Client: Which surface of ArsD, the arsenical resistance operon repressor, does this minibinder cover?

Target: MNNNRSVRIFMMPQQSSCCGPAVGQTEEEIQSLKSTIEKETGCQVAVSNLFNGGDLTDYPQIVRILNSFGTGALPIIALDGGVVSMGTPTPEQAVLAIKEKINQT

Starting binder: SLFFIERVIMMVVLYVKAGLGTKEQLEEAREALIAIRNSPKLKKLGEKYFTDEDIERNIRKIEEMIEEYENN

Computed backbone of the complex, before any changes:
Amino acid sequence: MNNNRSVRIFMMPQQSSCCGPAVGQTEEEIQSLKSTIEKETGCQVAVSNLFNGGDLTDYPQIVRILNSFGTGALPIIALDGGVVSMGTPTPEQAVLAIKEKINQT
Amino acid sequence: SLFFIERVIMMVVLYVKAGLGTKEQLEEAREALIAIRNSPKLKKLGEKYFTDEDIERNIRKIEEMIEEYENN
Repeated sequence: MNNNRSVRIFMMPQQSSCCGPAVGQTEEEIQSLKSTIEKETGCQVAVSNLFNGGDLTDYPQIVRILNSFGTGALPIIALDGGVVSMGTPTPEQAVLAIKEKINQT
Repeated sequence: SLFFIERVIMMVVLYVKAGLGTKEQLEEAREALIAIRNSPKLKKLGEKYFTDEDIERNIRKIEEMIEEYENN
């Protein structure tokens, strides 16, 4: 049971636009990731929305990733502050990355 | 203060990296990055978020984005 471990998903909400392709993640996509991670790893999962920029000052590593790779790195998944996944993982890939990181400690 | 650095992070992420900036917002972001570049105190406060290379790269990108607005 990993309920003392904290997972954080960094995301930006999908933009509602009639112009060009959608950018960002849907609520359904993020809730699927969160739910699967909670169920399969037992970790507590929080979601950080990039439009609430105050969160980013606590995570300079995430700021540096966004400076280097842009929003294409989203969603970014961190375990106890350490990044374990970037890009568009399936929920299964996210769970695997988290479990591998837990087993390395 | 970290308040100014926080605002610059927001400008870069939202206006530049996500591409959501109006021309006026891009101009604001450019001036803020120049202020960091020209201030040793602000550079020190922001160093864990932006390298010197990051600052110059973002300024160049903003100038390109503004030019696209002016040409279209």

Consultant: It covers the target's helical stretch from L56 to N67 and nearby loop residues, including M12, Q15 and F51. All structures and effects here are computed, with outcomes based on a prediction model's rating of the interface, not on measurement. Each mutant is compared with the template, the best design so far.

Client: What does L45E do? The binder's L45, in helix 3, has no steady target contact.

Consultant: It is expected to enhance affinity and becomes the template. E45 makes no steady contact either, so the interface doesn't explain the gain.

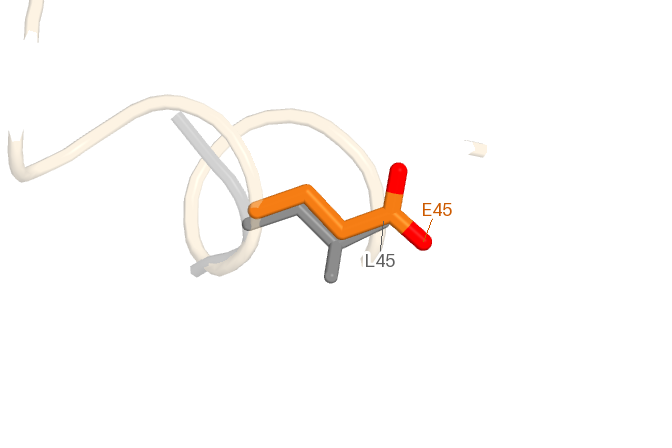
L45E, with no target residue near enough to draw; close-ups show old side chains gray, new ones orange and target residues blue. Only one of the repeated predictions is pictured each time, with dashes for its possible hydrogen bonds; the text counts only contacts that most of the models share.

Client: And E6R/K17Y/L20K? On the target, E6 touches G53, T57 and G54's backbone, K17 meets N67 and G70, and L20 meets Q15 and F51.

Consultant: Affinity is expected to fall. R6 keeps only T57, Y17 adds L66 and K20 keeps only F51. The binder's M10 and A18 lose the target's F51 and M12, which may outweigh new polar bonds from helix 4.

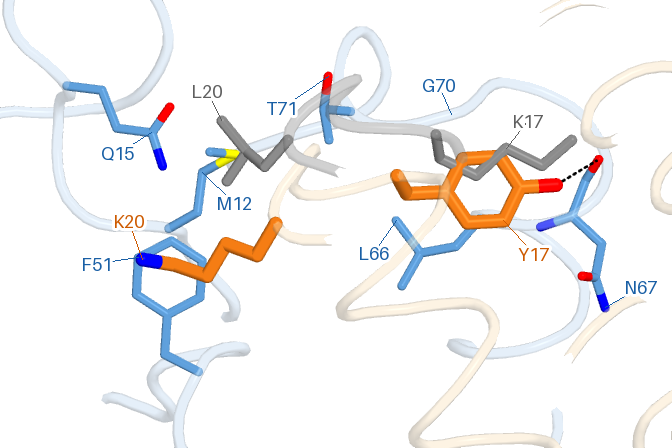
K17Y and L20K near the target's Q15, F51, L66 and N67.

Client: What about L14P/A18G/R57H? The old residues respectively touch the target's F51, M12 and, faintly, N67.

Consultant: This is expected to reduce affinity sharply, with no reliable placement of the binder. Proline and glycine both tend to destabilize helices, so helix 1 may suffer.

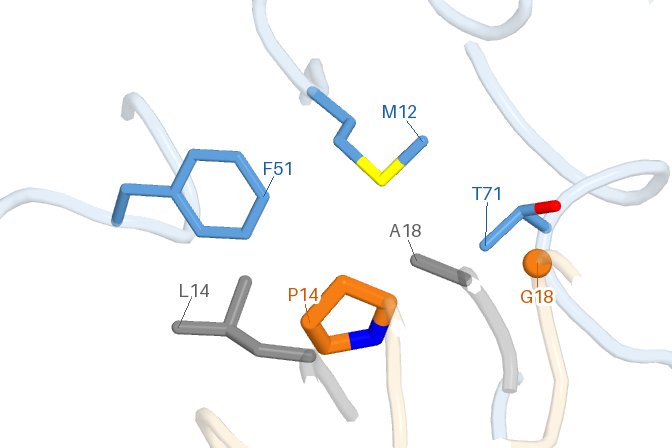
A18G and L14P beside the target's M12, F51 and T71.

Client: V13A/Y49F/F50D? V13 touches the target's L66, and F50 its N67. Y49 lies against T57, P60 and V63, hydrogen bonds to T57's backbone, and bonds to N67 through its own backbone.

Consultant: A large loss of affinity is predicted, and the binding position is uncertain. Removing the tyrosine hydroxyl, shrinking valine or swapping a ring for a charge could each contribute.

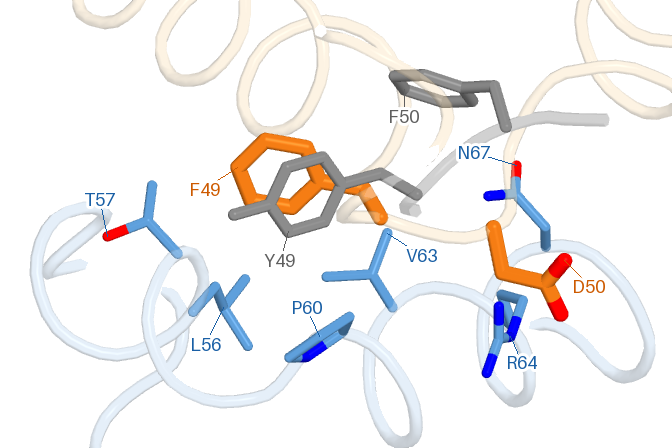
Y49F and F50D laid onto the template's pose, near the target's T57, P60, V63 and N67.

Client: How does E6N/L20D/Y49R fare? These sites face the target's G53, G54 and T57; Q15 and F51; and T57, P60, V63 and N67.

Consultant: Expected affinity drops steeply, leaving no trustworthy complex. Charges may be poor replacements for side chains covering nonpolar surface.

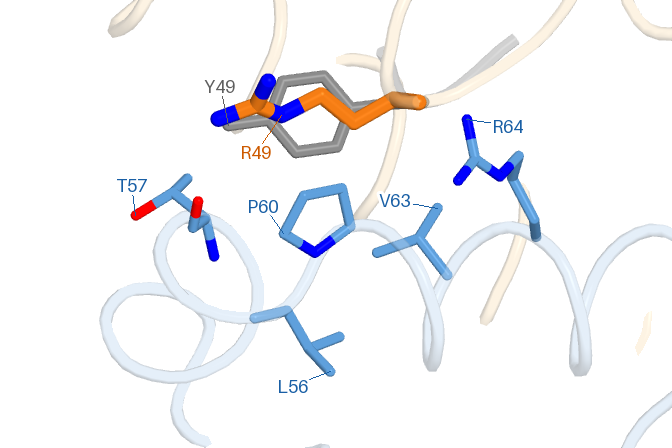
Y49R laid onto the template's pose, by the target's T57, P60 and V63.

Client: And L20V/K48F? L20 rests against the target's Q15 and F51, and K48 against P60.

Consultant: The pair is expected to reduce affinity greatly. The model cannot place the binder with confidence, so the cause is unclear, though valine may be too short to reach F51.

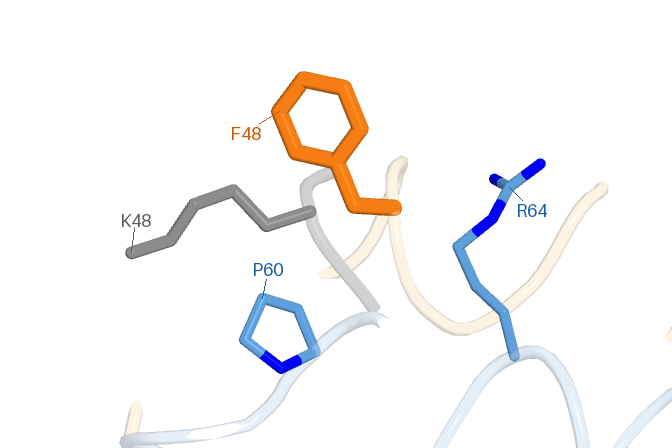
K48F near the target's P60 and R64.

Client: What of I9V/Y49L/D54L? I9 touches the target's L56 and V63, Y49 the patch around P60, and D54 touches N67.

Consultant: Predicted affinity is much lower, without a dependable arrangement. Smaller side chains at 9 and 49 could leave V63 poorly covered, while leucine at 54 removes a polar group beside N67.

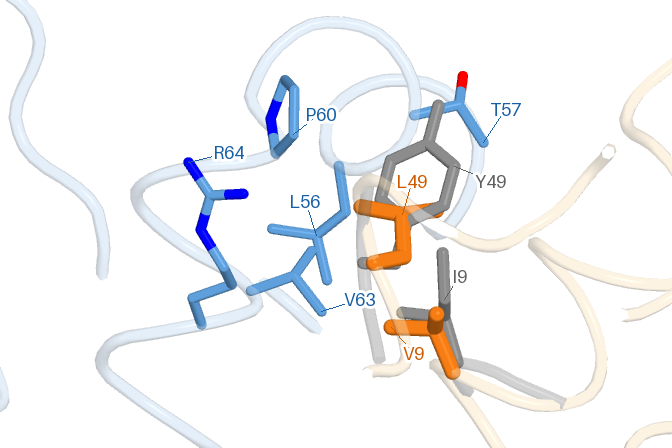
Y49L and I9V laid onto the template's pose, around the target's L56, P60 and V63.

Client: E6D/Y49S? Both original residues touch the target's T57 and hydrogen bond to its backbone nearby, E6 at G54 and Y49 at T57 itself.

Consultant: This is expected to reduce affinity, and the docking is uncertain. Every Y49 replacement has fared worse, suggesting that its ring and hydroxyl matter, but none is tested alone.

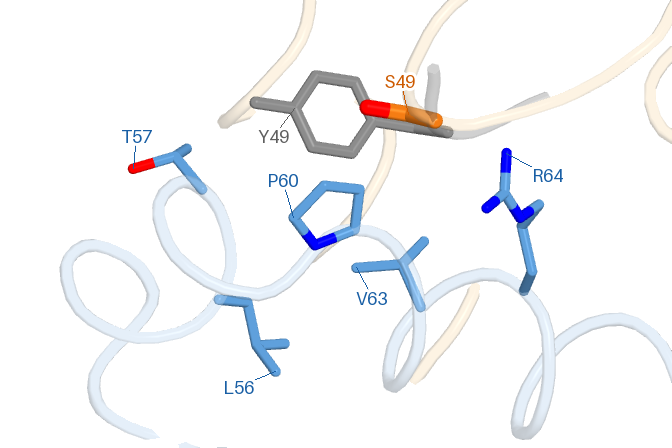
Y49S laid onto the template's pose, near the target's T57, P60 and V63.

Client: What happens with V13L/A18N? V13 contacts the target's L66, and A18 its M12.

Consultant: Affinity is expected to decline. L13 adds F51, and N18 trades M12 for a hydrogen bond to T71. The binder's K17 loses G70 and its D54 loses N67, so the larger side chains may shift the fit.

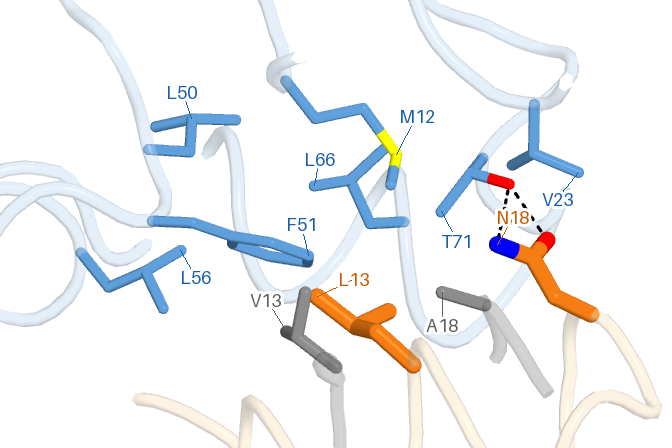
V13L and A18N among the target's M12, F51, L66 and T71.

Client: And L2M/E6R? L2 has no steady contact, while E6 meets the target's G53, G54 and T57.

Consultant: These are expected to enhance affinity, and both enter the template. M2 grazes T57, while R6 keeps T57 and forms a salt bridge with the target's D55. Charge pairing plausibly helps, although R6 lacks that bridge in E6R/K17Y/L20K, so its benefit may depend on context.

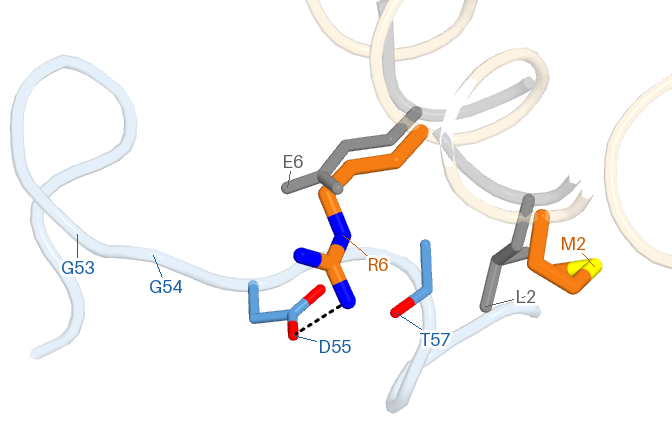
E6R and L2M beside the target's G54, D55 and T57.

Client: I9R/V12I/L14M? I9 lies against the target's L56 and V63, V12 brushes N67, and L14 touches F51.

Consultant: The prediction is a steep fall in affinity, with the binder's position unresolved. Arginine at a hydrophobic contact is my main suspect, though it isn't isolated.

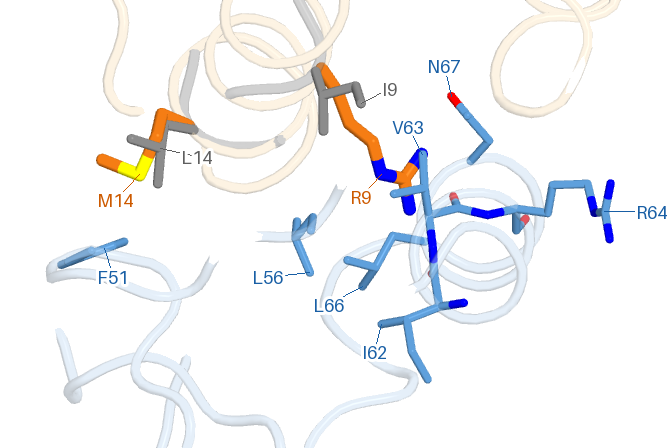
I9R and L14M laid onto the template's pose, near the target's F51, L56 and V63.

Client: How about M2V/V13N? M2 skims the target's T57, and V13 contacts L66.

Consultant: They are expected to reduce affinity severely, and no convincing complex emerges. Polar asparagine probably suits the leucine-lined surface poorly.

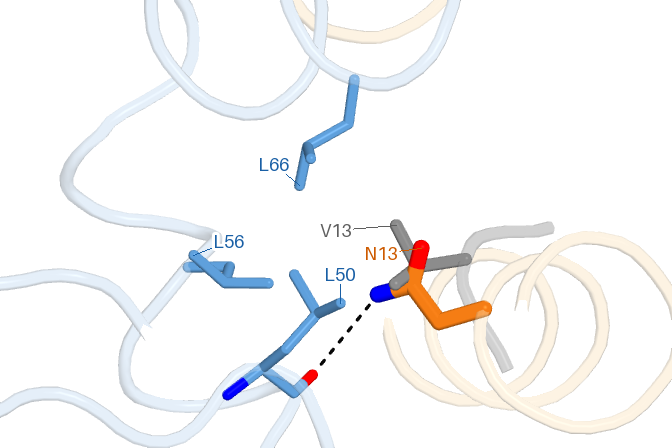
V13N facing the target's L50, L56 and L66.

Client: And K17H/L20M/N58Y? K17 touches the target's G70 and bonds to N67's backbone, L20 touches Q15 and F51, and N58 hydrogen bonds to N67.

Consultant: This mutant is expected to enhance affinity greatly and becomes the template. H17 lies against L66 and bonds to its backbone, M20 keeps F51, and Y58 adds packing against N67 while retaining the hydrogen bond. The binder's A18 gains F51, and its D54 and R57 hydrogen bond to N67, though V13 loosens from L66. Fuller engagement of N67 may explain the gain, but no single substitution can take the credit.

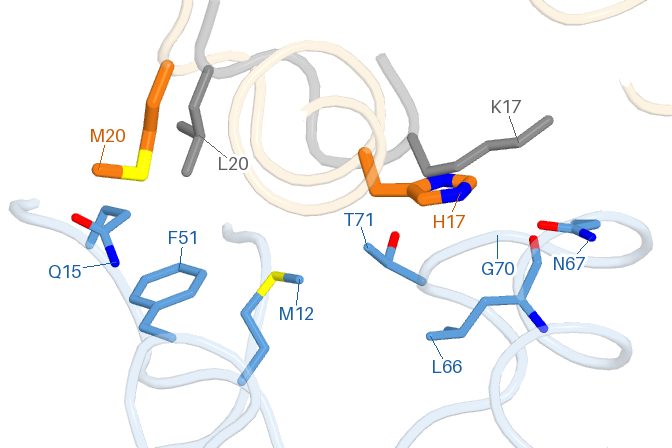
K17H and L20M near the target's F51, L66 and N67.

Client: V13A/L14Q/K48E? V13 now lightly touches the target's M12, L50, L56 and L66. L14 meets F51, and K48 grazes P60 and R64.

Consultant: Lower affinity is expected. A13 contacts L50, Q14 keeps F51 and E48 meets P60. Since the contacts largely persist, the cost may be reduced hydrophobic burial.

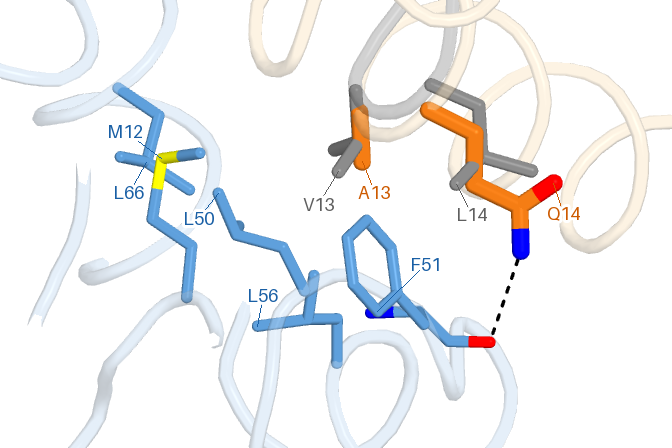
V13A and L14Q by the target's L50, F51 and L66.

Client: What about V13Y/H17S? V13 has those same light contacts, and H17 touches the target's L66 and bonds to its backbone.

Consultant: Expected affinity falls a long way. Y13 reaches L50, L56 and L66 and hydrogen bonds to N67 and V63's backbone. However, S17 only brushes T71, and the binder's I9 loses V63. Tyrosine may crowd its neighbor while serine gives up a useful anchor.

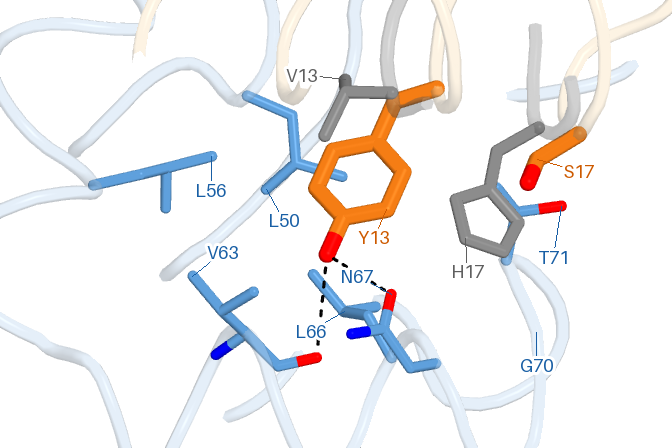
V13Y and H17S among the target's L56, V63, L66 and N67.

Client: And A35K/K41E? Neither site, in helices 2 and 3, steadily touches the target.

Consultant: Affinity is expected to stay about the same, so the template stands. Neither new residue makes steady contact, and the binder's R57 loses its bond to N67's backbone with little apparent cost.

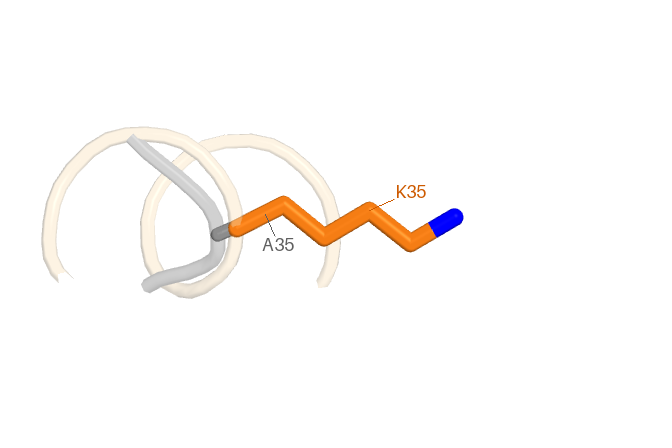
A35K, with no target residue near enough to draw.

Client: Which design comes out best, and what does this target want?

Consultant: The best carries L2M/E6R/K17H/L20M/L45E/N58Y, with a confidently modelled interface and far higher predicted affinity than the start.

Final binder: SMFFIRRVIMMVVLYVHAGMGTKEQLEEAREALIAIRNSPKLKKEGEKYFTDEDIERYIRKIEEMIEEYENN

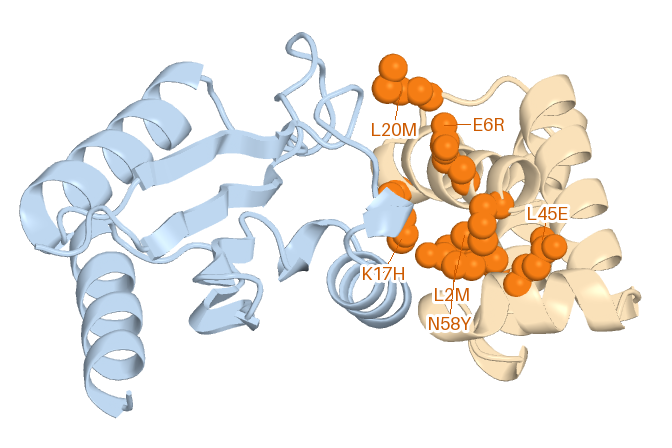
The final complex, with target pale blue, binder pale orange and side chains differing from the start as orange spheres.

Consultant: The predictions favor nonpolar binder residues at 10, 14, 18 and 20 around the target's F51, I9 against L56 and V63, and a modest valine at 13. Y49 covers the target's T57, P60 and V63 while bonding to its backbone. Polar partners complete the interface: R6 for the target's D55, H17 for L66's backbone, D54 for R64 and N67, and Y58 for N67, which F50 also covers.

They disfavor replacing Y49 or V13, putting charges on the hydrophobic contacts, and introducing proline or glycine into helix 1. Most of this evidence comes from combined substitutions, so individual preferences remain inferences.